Antibody Fv designs against a thioredoxin family protein from Actinomycetes

Target sequence (possibly one domain of the protein): MMLGKPGCHLCEEALEVIERVAGELGVGYEVRDITQASAEEREEYWDKIPVTFVDGARHDFWRVSEKRLRAALS

Starting Fv: VH: QVQLQQSGSELVRPGASVKLSCKASGYTSTNAIFHWVKQRPGQGLEWIGTILPEYGNAYYDEKFKNKATLTVDTSSSTAFMQLSSLTSEDSAVYFCTRDDDEDGSPFSFAYWGQGTLVTVSA VL: QAVVTQESALTTSPGETVTLTCRSSTGAVDVGHHPNWVQEKPDHFFTGLIGDIDDRLPGVPARFSGSLIGHKAALTITGAQTEDESVYFCALLIGLQWVFGGGTKLTVL

Structure prediction before any mutation:
């Protein structure tokens, strides 16, 4: 899952990596909009987007490494 | 090749402010993440802060929260750091550095500017 | 507050393999610390060597490699060259703040 917002260029780059890796590995992913997140999530993550989570655990923020994402999903 | 060109040295009085610039050239991205680093003579490196593109989101080391203000102008590919309320402890060389967002090294200090010397003199 | 510790100085010879280490006061160094290695040459000439544990940055010679060994980040120079005589800094991301080590002065004799 990636937490981001519309019009975020770092979010677009991160999503491209996520789509490619998830597609190749046949796993699902979810994108959530931080502007519609809870007050607690917005306070914690607003200045860290995009934030990626793998199986509910925080994985990376700002960017996504294809290499690390493959390792986490394999 | 990404190159970072920093503004020239500064000689300033205590209590003043200074704004340092760091212009990126070569392949440049609107998504680049810039860091600022301080080096005093005979000292190691201190991370000051990191600025994300577009939204002006910045992270600071606790010691620099009330000292440094980071901004970026994506249209000119230029990062800025303003230092306020200068003291002799702020005399140092200040570096800008940015990540390698193209080649899968997104958490990196890949490219470094030449440094800007700031001297705070009474 | 976190402290990142490196050897203060190491000496090697041309052709030898040398390993520099980087540890955190907060515990074992892992993937979430995103270890980086940076080289400083005279006069304030900084170059990124390794990003995110083991990613060799653009233009960096193949003799440089990064890894995690024994709960530390490591920089290994396989077949050291005289031009590798430099100060090497590591940086770790701890609690959303980057922390630099004190630097290792490598002498190649």
């Amino acid at each position: 899952m990636m937490l981001g917002k519309p019009g975020c260029h770092l979010c677009e780059e991160a999503l491209e990596v996520i789509e490619r890796v998830a597609g190749e590995l046949g796993v699902g992913y979810e994108v959530r909009d931080i502007t519609q997140a809870s007050a607690e999530e917005r306070e914690e993550y607003w200045d860290k987007i995009p934030v990626t989570f793998v199986d509910g655990a925080r994985h990376d923020f700002w960017r996504v490494s294809e290499k690390r994402l493959r390792a986490a999903l394999s | 090749q990404v190159q970072l060109q920093q503004s020239g040295s500064e000689l300033v009085r205590p209590g003043a402010s200074v704004k340092l610039s760091c212009k990126a050239s070569g392949y440049t991205s609107t998504n680049a993440i810039f860091h600022w680093v301080k080096q005093r003579p005979g000292q190691g490196l201190e991370w000051i802060g990191t600025i994300l593109p577009e939204y002006g989101n910045a992270y600071y080391d606790e010691k620099f929260k009330n000292k440094a203000t980071l901004t970026v102008d994506t249209s000119s590919s230029t990062a800025f750091m303003q230092l306020s309320s200068l003291t002799s402890e702020d005399s140092a060389v200040y570096f800008c550095t940015r990540d390698d967002d193209e080649d899968g090294s997104p958490f990196s200090f890949a490219y470094w500017g030449q440094g800007t010397l700031v001297t705070v003199s009474a | 507050q976190a402290v990142v510790t490196q050897e203060s100085a190491l000496t090697t010879s041309p052709g030898e393999t040398v390993t520099l280490t980087c540890r955190s006061s907060t515990g074992a160094v892992d993937v979430g610390h995103h270890p980086n290695w940076v080289q400083e040459k005279p006069d304030h000439f900084f170059t990124g060597l390794i990003g995110d544990i083991d990613d060799r940055l653009p233009g960096v010679p193949a003799r440089f490699s990064g890894s995690l060994i024994g709960h530390k980040a490591a920089l290994t120079i396989t077949g050291a060259q005289t031009e590798d005589e430099s100060v090497y800094f590591c940086a770790l991301l701890i609690g959303l703040q980057w922390v630099f080590g004190g630097g290792t002065k490598l002498t190649v004799l």

The site takes in a loop from F61 to S65, the strand residues A57 to D60 before it and the helical residues E66 to R68 after it. It also includes H9, L10, E13 and Y45 in helices, D47 and K48 in a loop, and V51 in a strand. Binder residues are labelled heavy or light, and all others belong to the target. Numbering is sequential along each chain and follows no antibody scheme. All structures and binding effects here are predicted, and none is measured. Each design is made from, and compared with, the best one so far, called the baseline.

Design 1. The change is light H34Y, in CDR-L1. The starting Fv has no reliable pose, so the histidine's contacts are unknown. The change is predicted to strengthen binding and enters the baseline. The tyrosine lies against D60 and R68 and hydrogen-bonds to D60 and the H59 backbone. Its longer reach and hydroxyl probably help settle the Fv on this polar patch.

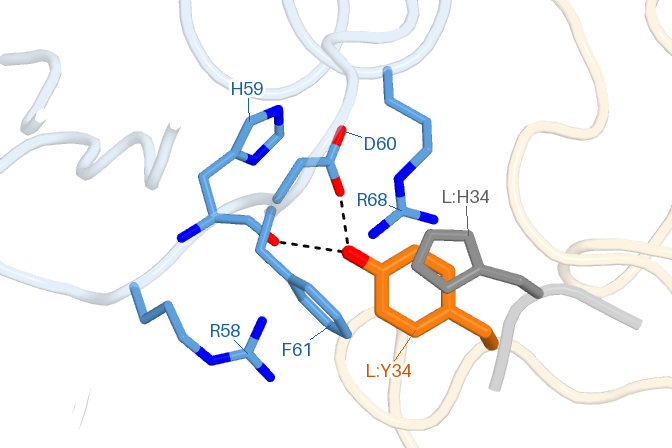
Light H34Y with target R58, H59, D60, F61 and R68; close-ups show the old side chain in gray, the new one in orange and target residues in blue. In every panel, a dashed line is a polar contact in that particular model; the text follows the consensus of the predictions, so the two can differ.

Design 2. This combines heavy Y55L, heavy P106L and light D54W. The tyrosine only grazes G7 and C8, the proline rests on S65 and R68, and the aspartate forms a salt bridge with K67. Modelled binding moves neither up nor down, and the baseline stands. Heavy L55 meets L10, and heavy L106 covers D60, R63 and S65. Light W54 makes no lasting contact, and light Y34 loses its packing against D60. Gains and losses may cancel.

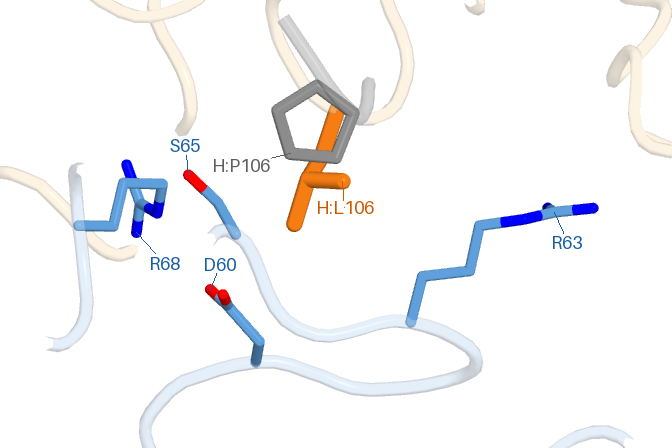
Heavy P106L with target D60, R63, S65 and R68.

Design 3. Heavy Y55H and light D54E replace the same lightly engaged tyrosine and the same partner of K67. Next to the baseline, this variant is expected to bind about equally well, and it is not kept. The histidine touches L10, while the glutamate preserves the charge and the salt bridge. With design 2, this suggests that both positions are tolerant.

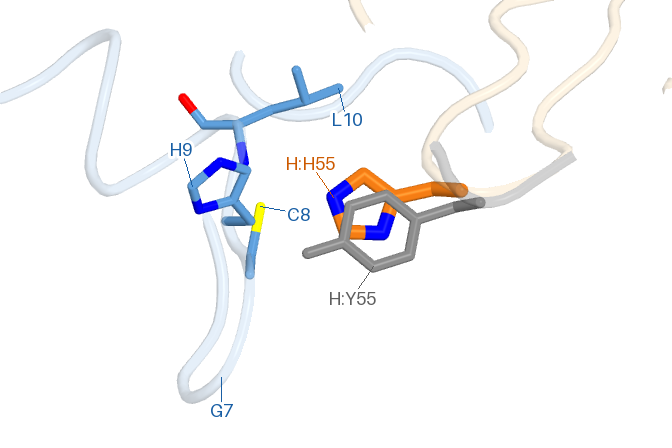
Heavy Y55H with target G7, C8, H9 and L10.

Design 4. Heavy P106V changes only the CDR-H3 proline beside S65 and R68. The predicted call is enhanced binding, so the valine stays. It sits against D60, R63 and S65, and the heavy G104 backbone gains a hydrogen bond to S65, although light D52 loses a salt bridge with R68. Removing the proline ring may let the loop settle closer. Leucine reaches the same residues in design 2, where the other changes obscure its effect.

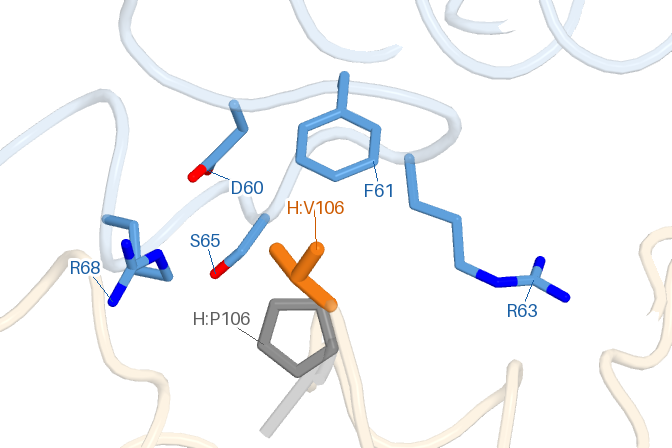
Heavy P106V with target D60, F61, R63, S65 and R68.

Design 5. Heavy G104D and heavy S105T alter neighbors in CDR-H3. The glycine backbone hydrogen-bonds to S65, and the serine just brushes R63. The pair strengthens predicted binding, and both are carried forward. The aspartate keeps the backbone bond, nestles against S65 and E66, and adds hydrogen bonds to S65 and the backbone of E66 and K67. A short acidic side chain is well suited to capping exposed amides at the start of a helix. The threonine still only brushes R63, so the contacts point to the aspartate, though this design does not separate them.

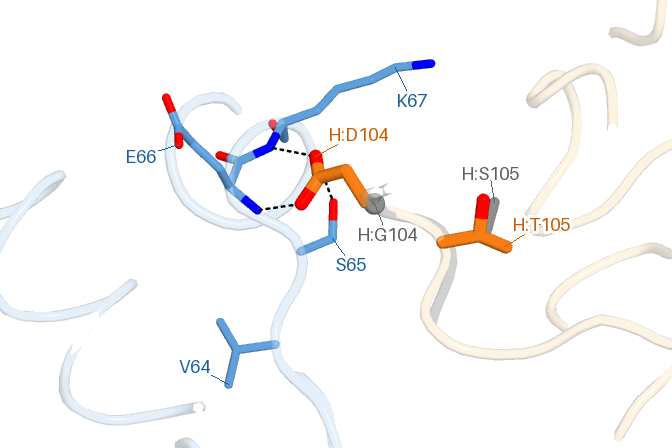
Heavy G104D and S105T with target V64, S65, E66 and K67.

Design 6. Heavy N31K replaces a CDR-H1 asparagine that touches L10 and hydrogen-bonds to E13 and, through its backbone, to R63. Computed binding stays about level, and the asparagine remains. The lysine keeps the L10 and R63 contacts and forms a salt bridge with E13, while small gains appear elsewhere. Trading a hydrogen bond for a flexible charge pair may be worth little here.

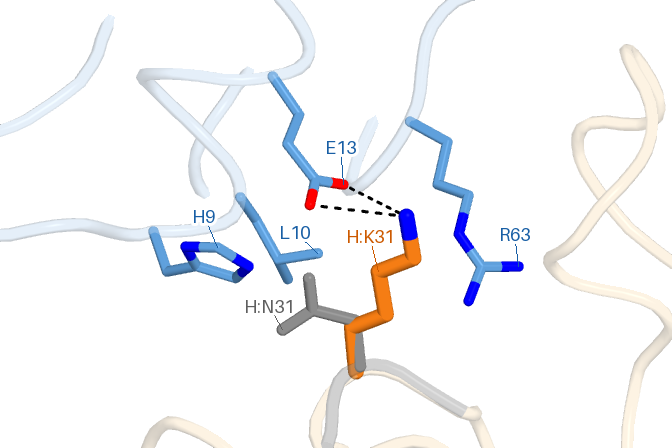
Heavy N31K with target H9, L10, E13 and R63.

Design 7. Heavy Y59G removes a CDR-H2 tyrosine that lies against D47 and W62 and hydrogen-bonds to the D47 backbone. The model has this variant binding worse than the baseline, so it is dropped. Glycine holds no target residue, and a regained salt bridge between light D52 and R68 does not compensate. The ring probably matters as cover for W62.

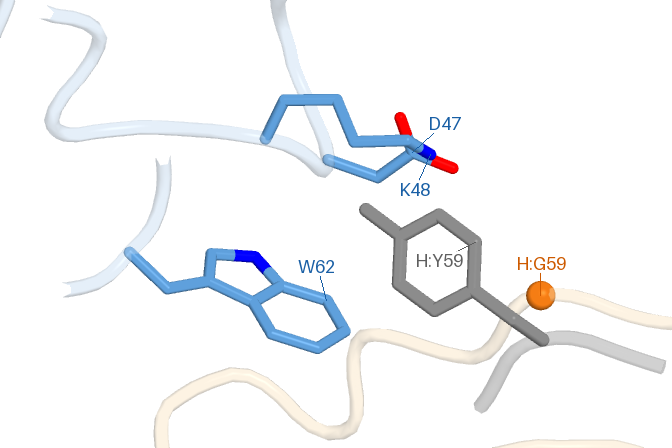
Heavy Y59G with target D47, K48 and W62.

Design 8. Light D55Y replaces a CDR-L2 aspartate that forms a salt bridge with K67. The predicted call is sharply reduced binding, and the aspartate stays. The complex no longer has a reliable pose, so no new contacts can be read. The lost charge, the added bulk or both may be responsible. Light D54 also pairs with K67 but appears much more forgiving.

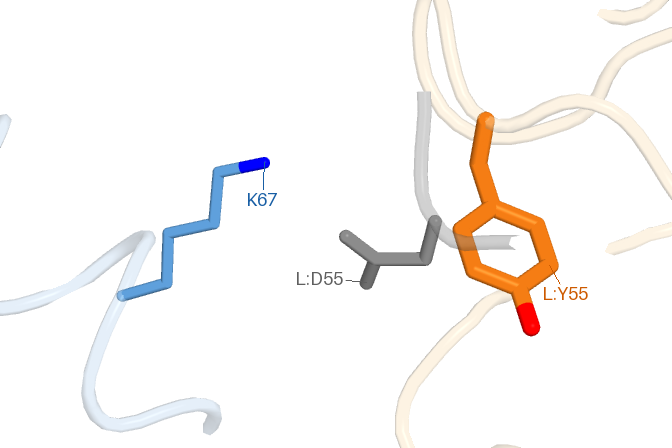
Light D55Y with target K67.

Design 9. Heavy T50M and heavy E54Q both fall in CDR-H2. The threonine touches W62, and the glutamate lies against H9 and hydrogen-bonds to it and to the backbone of H9 and L10. Together they leave predicted binding about as it is, and neither is kept. Methionine still meets W62. Glutamine contacts H9 and L10 but retains only the hydrogen bond to the L10 backbone, which suggests that the negative charge is dispensable.

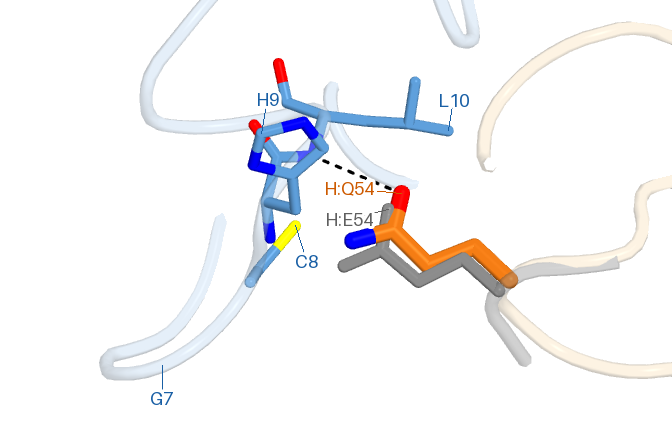
Heavy E54Q with target G7, C8, H9 and L10.

Design 10. Light L96F changes a CDR-L3 leucine that contacts K48 and F61. Per the model, binding moves upward, and this becomes the baseline. Phenylalanine keeps both contacts and reaches R58, while heavy Y59 gains packing and a hydrogen bond with K48. A broad ring probably fits well among F61 and the long aliphatic stems of lysine and arginine.

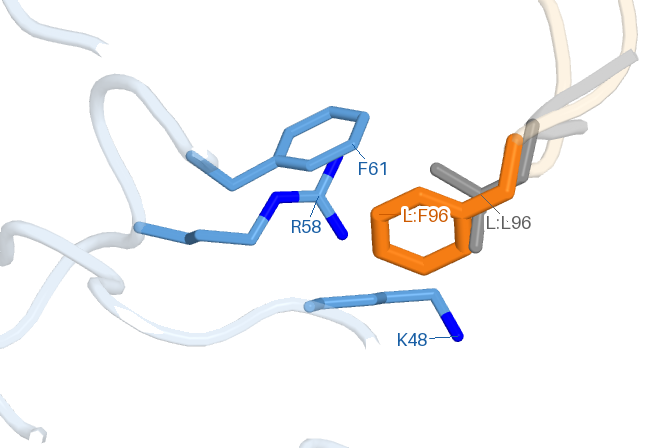
Light L96F with target K48, R58 and F61.

Design 11. Heavy D99N neutralizes a CDR-H3 aspartate that forms a salt bridge with R63. The variant is expected to bind about as well as the baseline and is set aside. The asparagine has no lasting contact, and the pose shifts. Heavy Y55 gains H9 and a hydrogen bond to E13, and heavy N57 meets W62. Heavy N31 loses its bond to E13, heavy I33 leaves R63, and heavy E54 loses its bond to the H9 backbone. The rearrangement seems to offset the missing salt bridge.

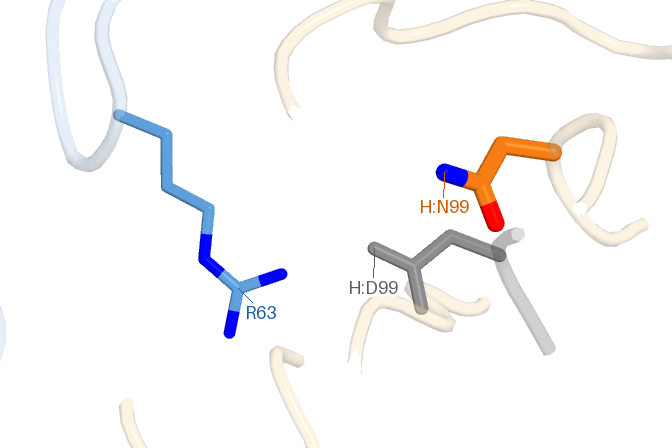
Heavy D99N with target R63.

Design 12. The changes are heavy E54M, heavy D99E and light L93F. The glutamate touches C8 and H9 and bonds to the backbone of H9 and L10, the aspartate pairs with R63, and the leucine rests on F61. The predicted call is greatly reduced binding, and all are discarded. Heavy M54 falls out of contact, heavy E99 keeps the salt bridge, and light F93 meets R58 and F61. Heavy Y59 gains F61 but loses D47 and K48. Lost polar contacts at heavy 54 or crowding at light 93 could be the cause, but neither is isolated.

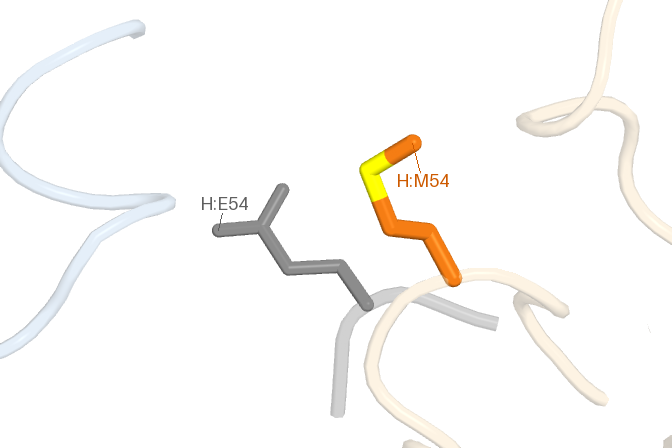
Heavy E54M, with the old binder laid onto the new pose and no target residue near enough to draw.

Design 13. Light V31T changes a CDR-L1 valine whose backbone hydrogen-bonds to R68. Predicted binding is essentially unchanged, as is the baseline. Threonine makes the same bond, and light D52 gains contact with R68. A backbone interaction is unlikely to distinguish side chains so similar in shape.

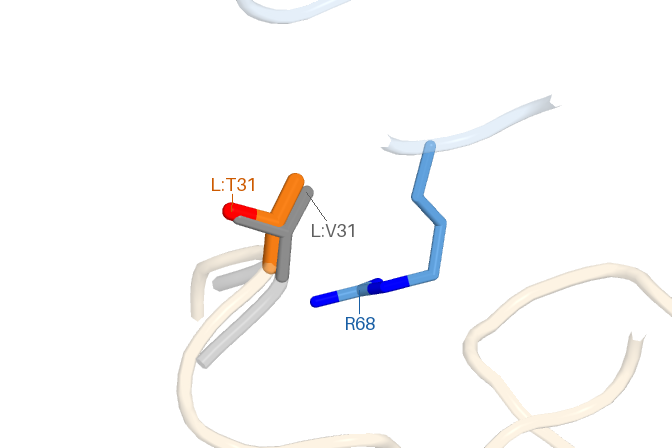
Light V31T with target R68.

Design 14. Heavy D104Q replaces the aspartate that hydrogen-bonds to S65 and the backbone of E66 and K67. Modelled binding moves downward, so the aspartate is retained. Glutamine keeps only the bond to the K67 backbone, and heavy Y59 loses its bond to K48. A longer, neutral side chain seems to cap the helix poorly, which supports a role for the aspartate in design 5.

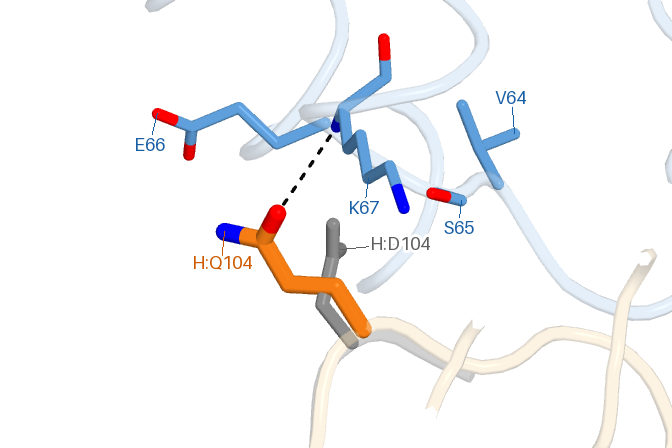
Heavy D104Q with target V64, S65, E66 and K67.

Design 15. This combines heavy E54K, heavy D99T and light G32N. The glutamate engages C8, H9 and L10, the aspartate pairs with R63, and the glycine has no lasting contact. The variant is predicted to bind better than the baseline and replaces it. Heavy K54 forms a salt bridge with E13, heavy T99 gives up R63, and light N32 hydrogen-bonds with R58 through the backbone of each. As in design 11, heavy Y55 gains H9 and E13, heavy N57 gains W62, and heavy N31 loses E13. Heavy Y59 loses D47 and its bond to K48. The new lysine and asparagine contacts may supply the gain, but no single change can be credited.

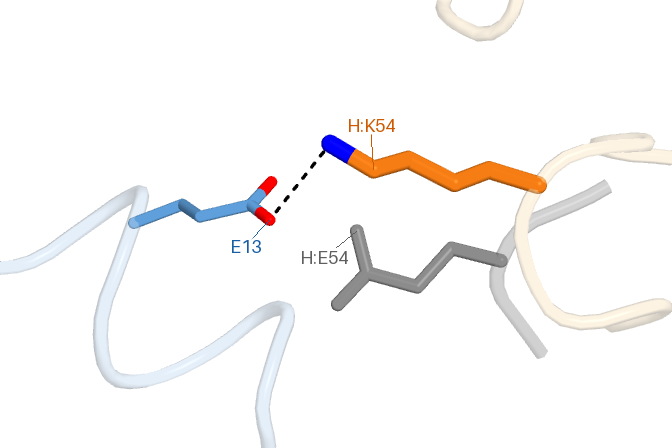
Heavy E54K with target E13, the old binder laid onto the new pose.

Design 16. Heavy F107V and light L93I replace a phenylalanine that lies against F61 and a leucine that now touches R58. The predicted call is much weaker binding, and neither is kept. The valine no longer reaches the target, the isoleucine meets F61, and heavy V106 loses S65, though heavy L52 gains R63. Losing the aromatic partner of F61 is a plausible cause. However, both designs that alter light L93 fare very poorly, so that change may contribute.

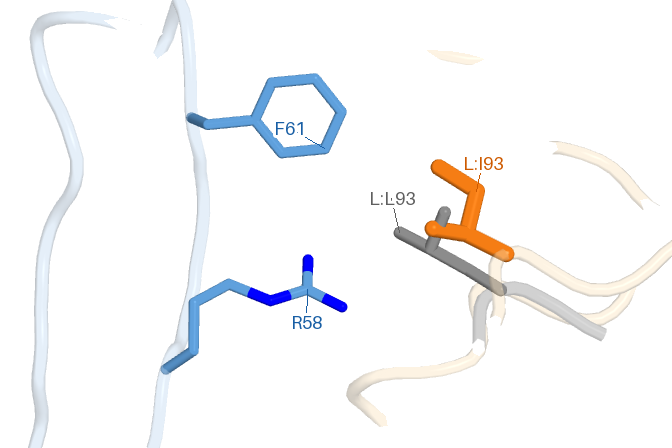
Light L93I with target R58 and F61.

Design 17. The changes are heavy N57L, heavy T105E and heavy V106W. The asparagine touches W62, the threonine grazes S65, and the valine fits against D60, R63, V64 and S65. The set is predicted to weaken binding, and the baseline stands. Leucine contacts L10 and W62, while glutamate makes no lasting contact. Tryptophan meets F61 and R63 but leaves D60, V64 and S65, and heavy D104 loses its backbone bond to S65. The large ring may push CDR-H3 out of place, although it is not tested alone.

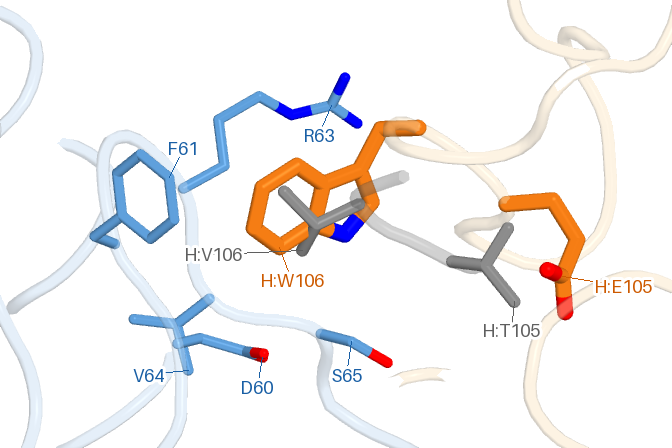
Heavy V106W and T105E with target D60, F61, R63, V64 and S65.

The best overall is design 15, which has a confidently modelled interface and is predicted to bind far better than the start. It carries heavy E54K, D99T, G104D, S105T and P106V, and light G32N, H34Y and L96F.

Final Fv: VH: QVQLQQSGSELVRPGASVKLSCKASGYTSTNAIFHWVKQRPGQGLEWIGTILPKYGNAYYDEKFKNKATLTVDTSSSTAFMQLSSLTSEDSAVYFCTRTDDEDDTVFSFAYWGQGTLVTVSA VL: QAVVTQESALTTSPGETVTLTCRSSTGAVDVNHYPNWVQEKPDHFFTGLIGDIDDRLPGVPARFSGSLIGHKAALTITGAQTEDESVYFCALLIGFQWVFGGGTKLTVL

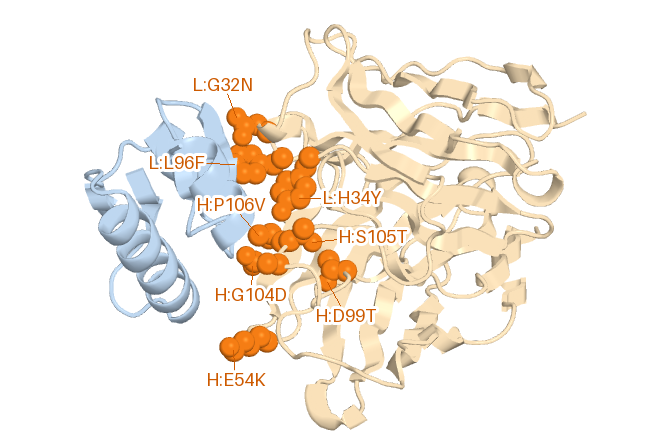
The whole final complex, with the target in pale blue, the binder in pale orange and side chains that differ from the start as orange spheres.

The predictions favor aromatic cover for F61 and W62, supplied by heavy Y59, heavy F107 and light F96, the last of which also reaches Y45, K48, V51 and R58. In CDR-H3 they favor a short acidic residue at heavy 104 to cap the helix after S65, and a compact hydrophobic one at heavy 106. On the light chain they favor aspartate at 55 opposite K67 and tyrosine at 34 beside R68. Heavy K54 at E13 and light N32 at R58 are supported only as part of a combination.

The predictions argue against stripping the ring from heavy Y59, replacing heavy D104 with a longer neutral residue, or putting a bulky neutral one at light 55. With less certainty, they disfavor shrinking heavy F107, changing light L93, and placing methionine at heavy 54 or tryptophan at heavy 106. Salt bridges alone are a poor guide: adding one at heavy 31 or removing one at heavy 99 barely moves predicted binding.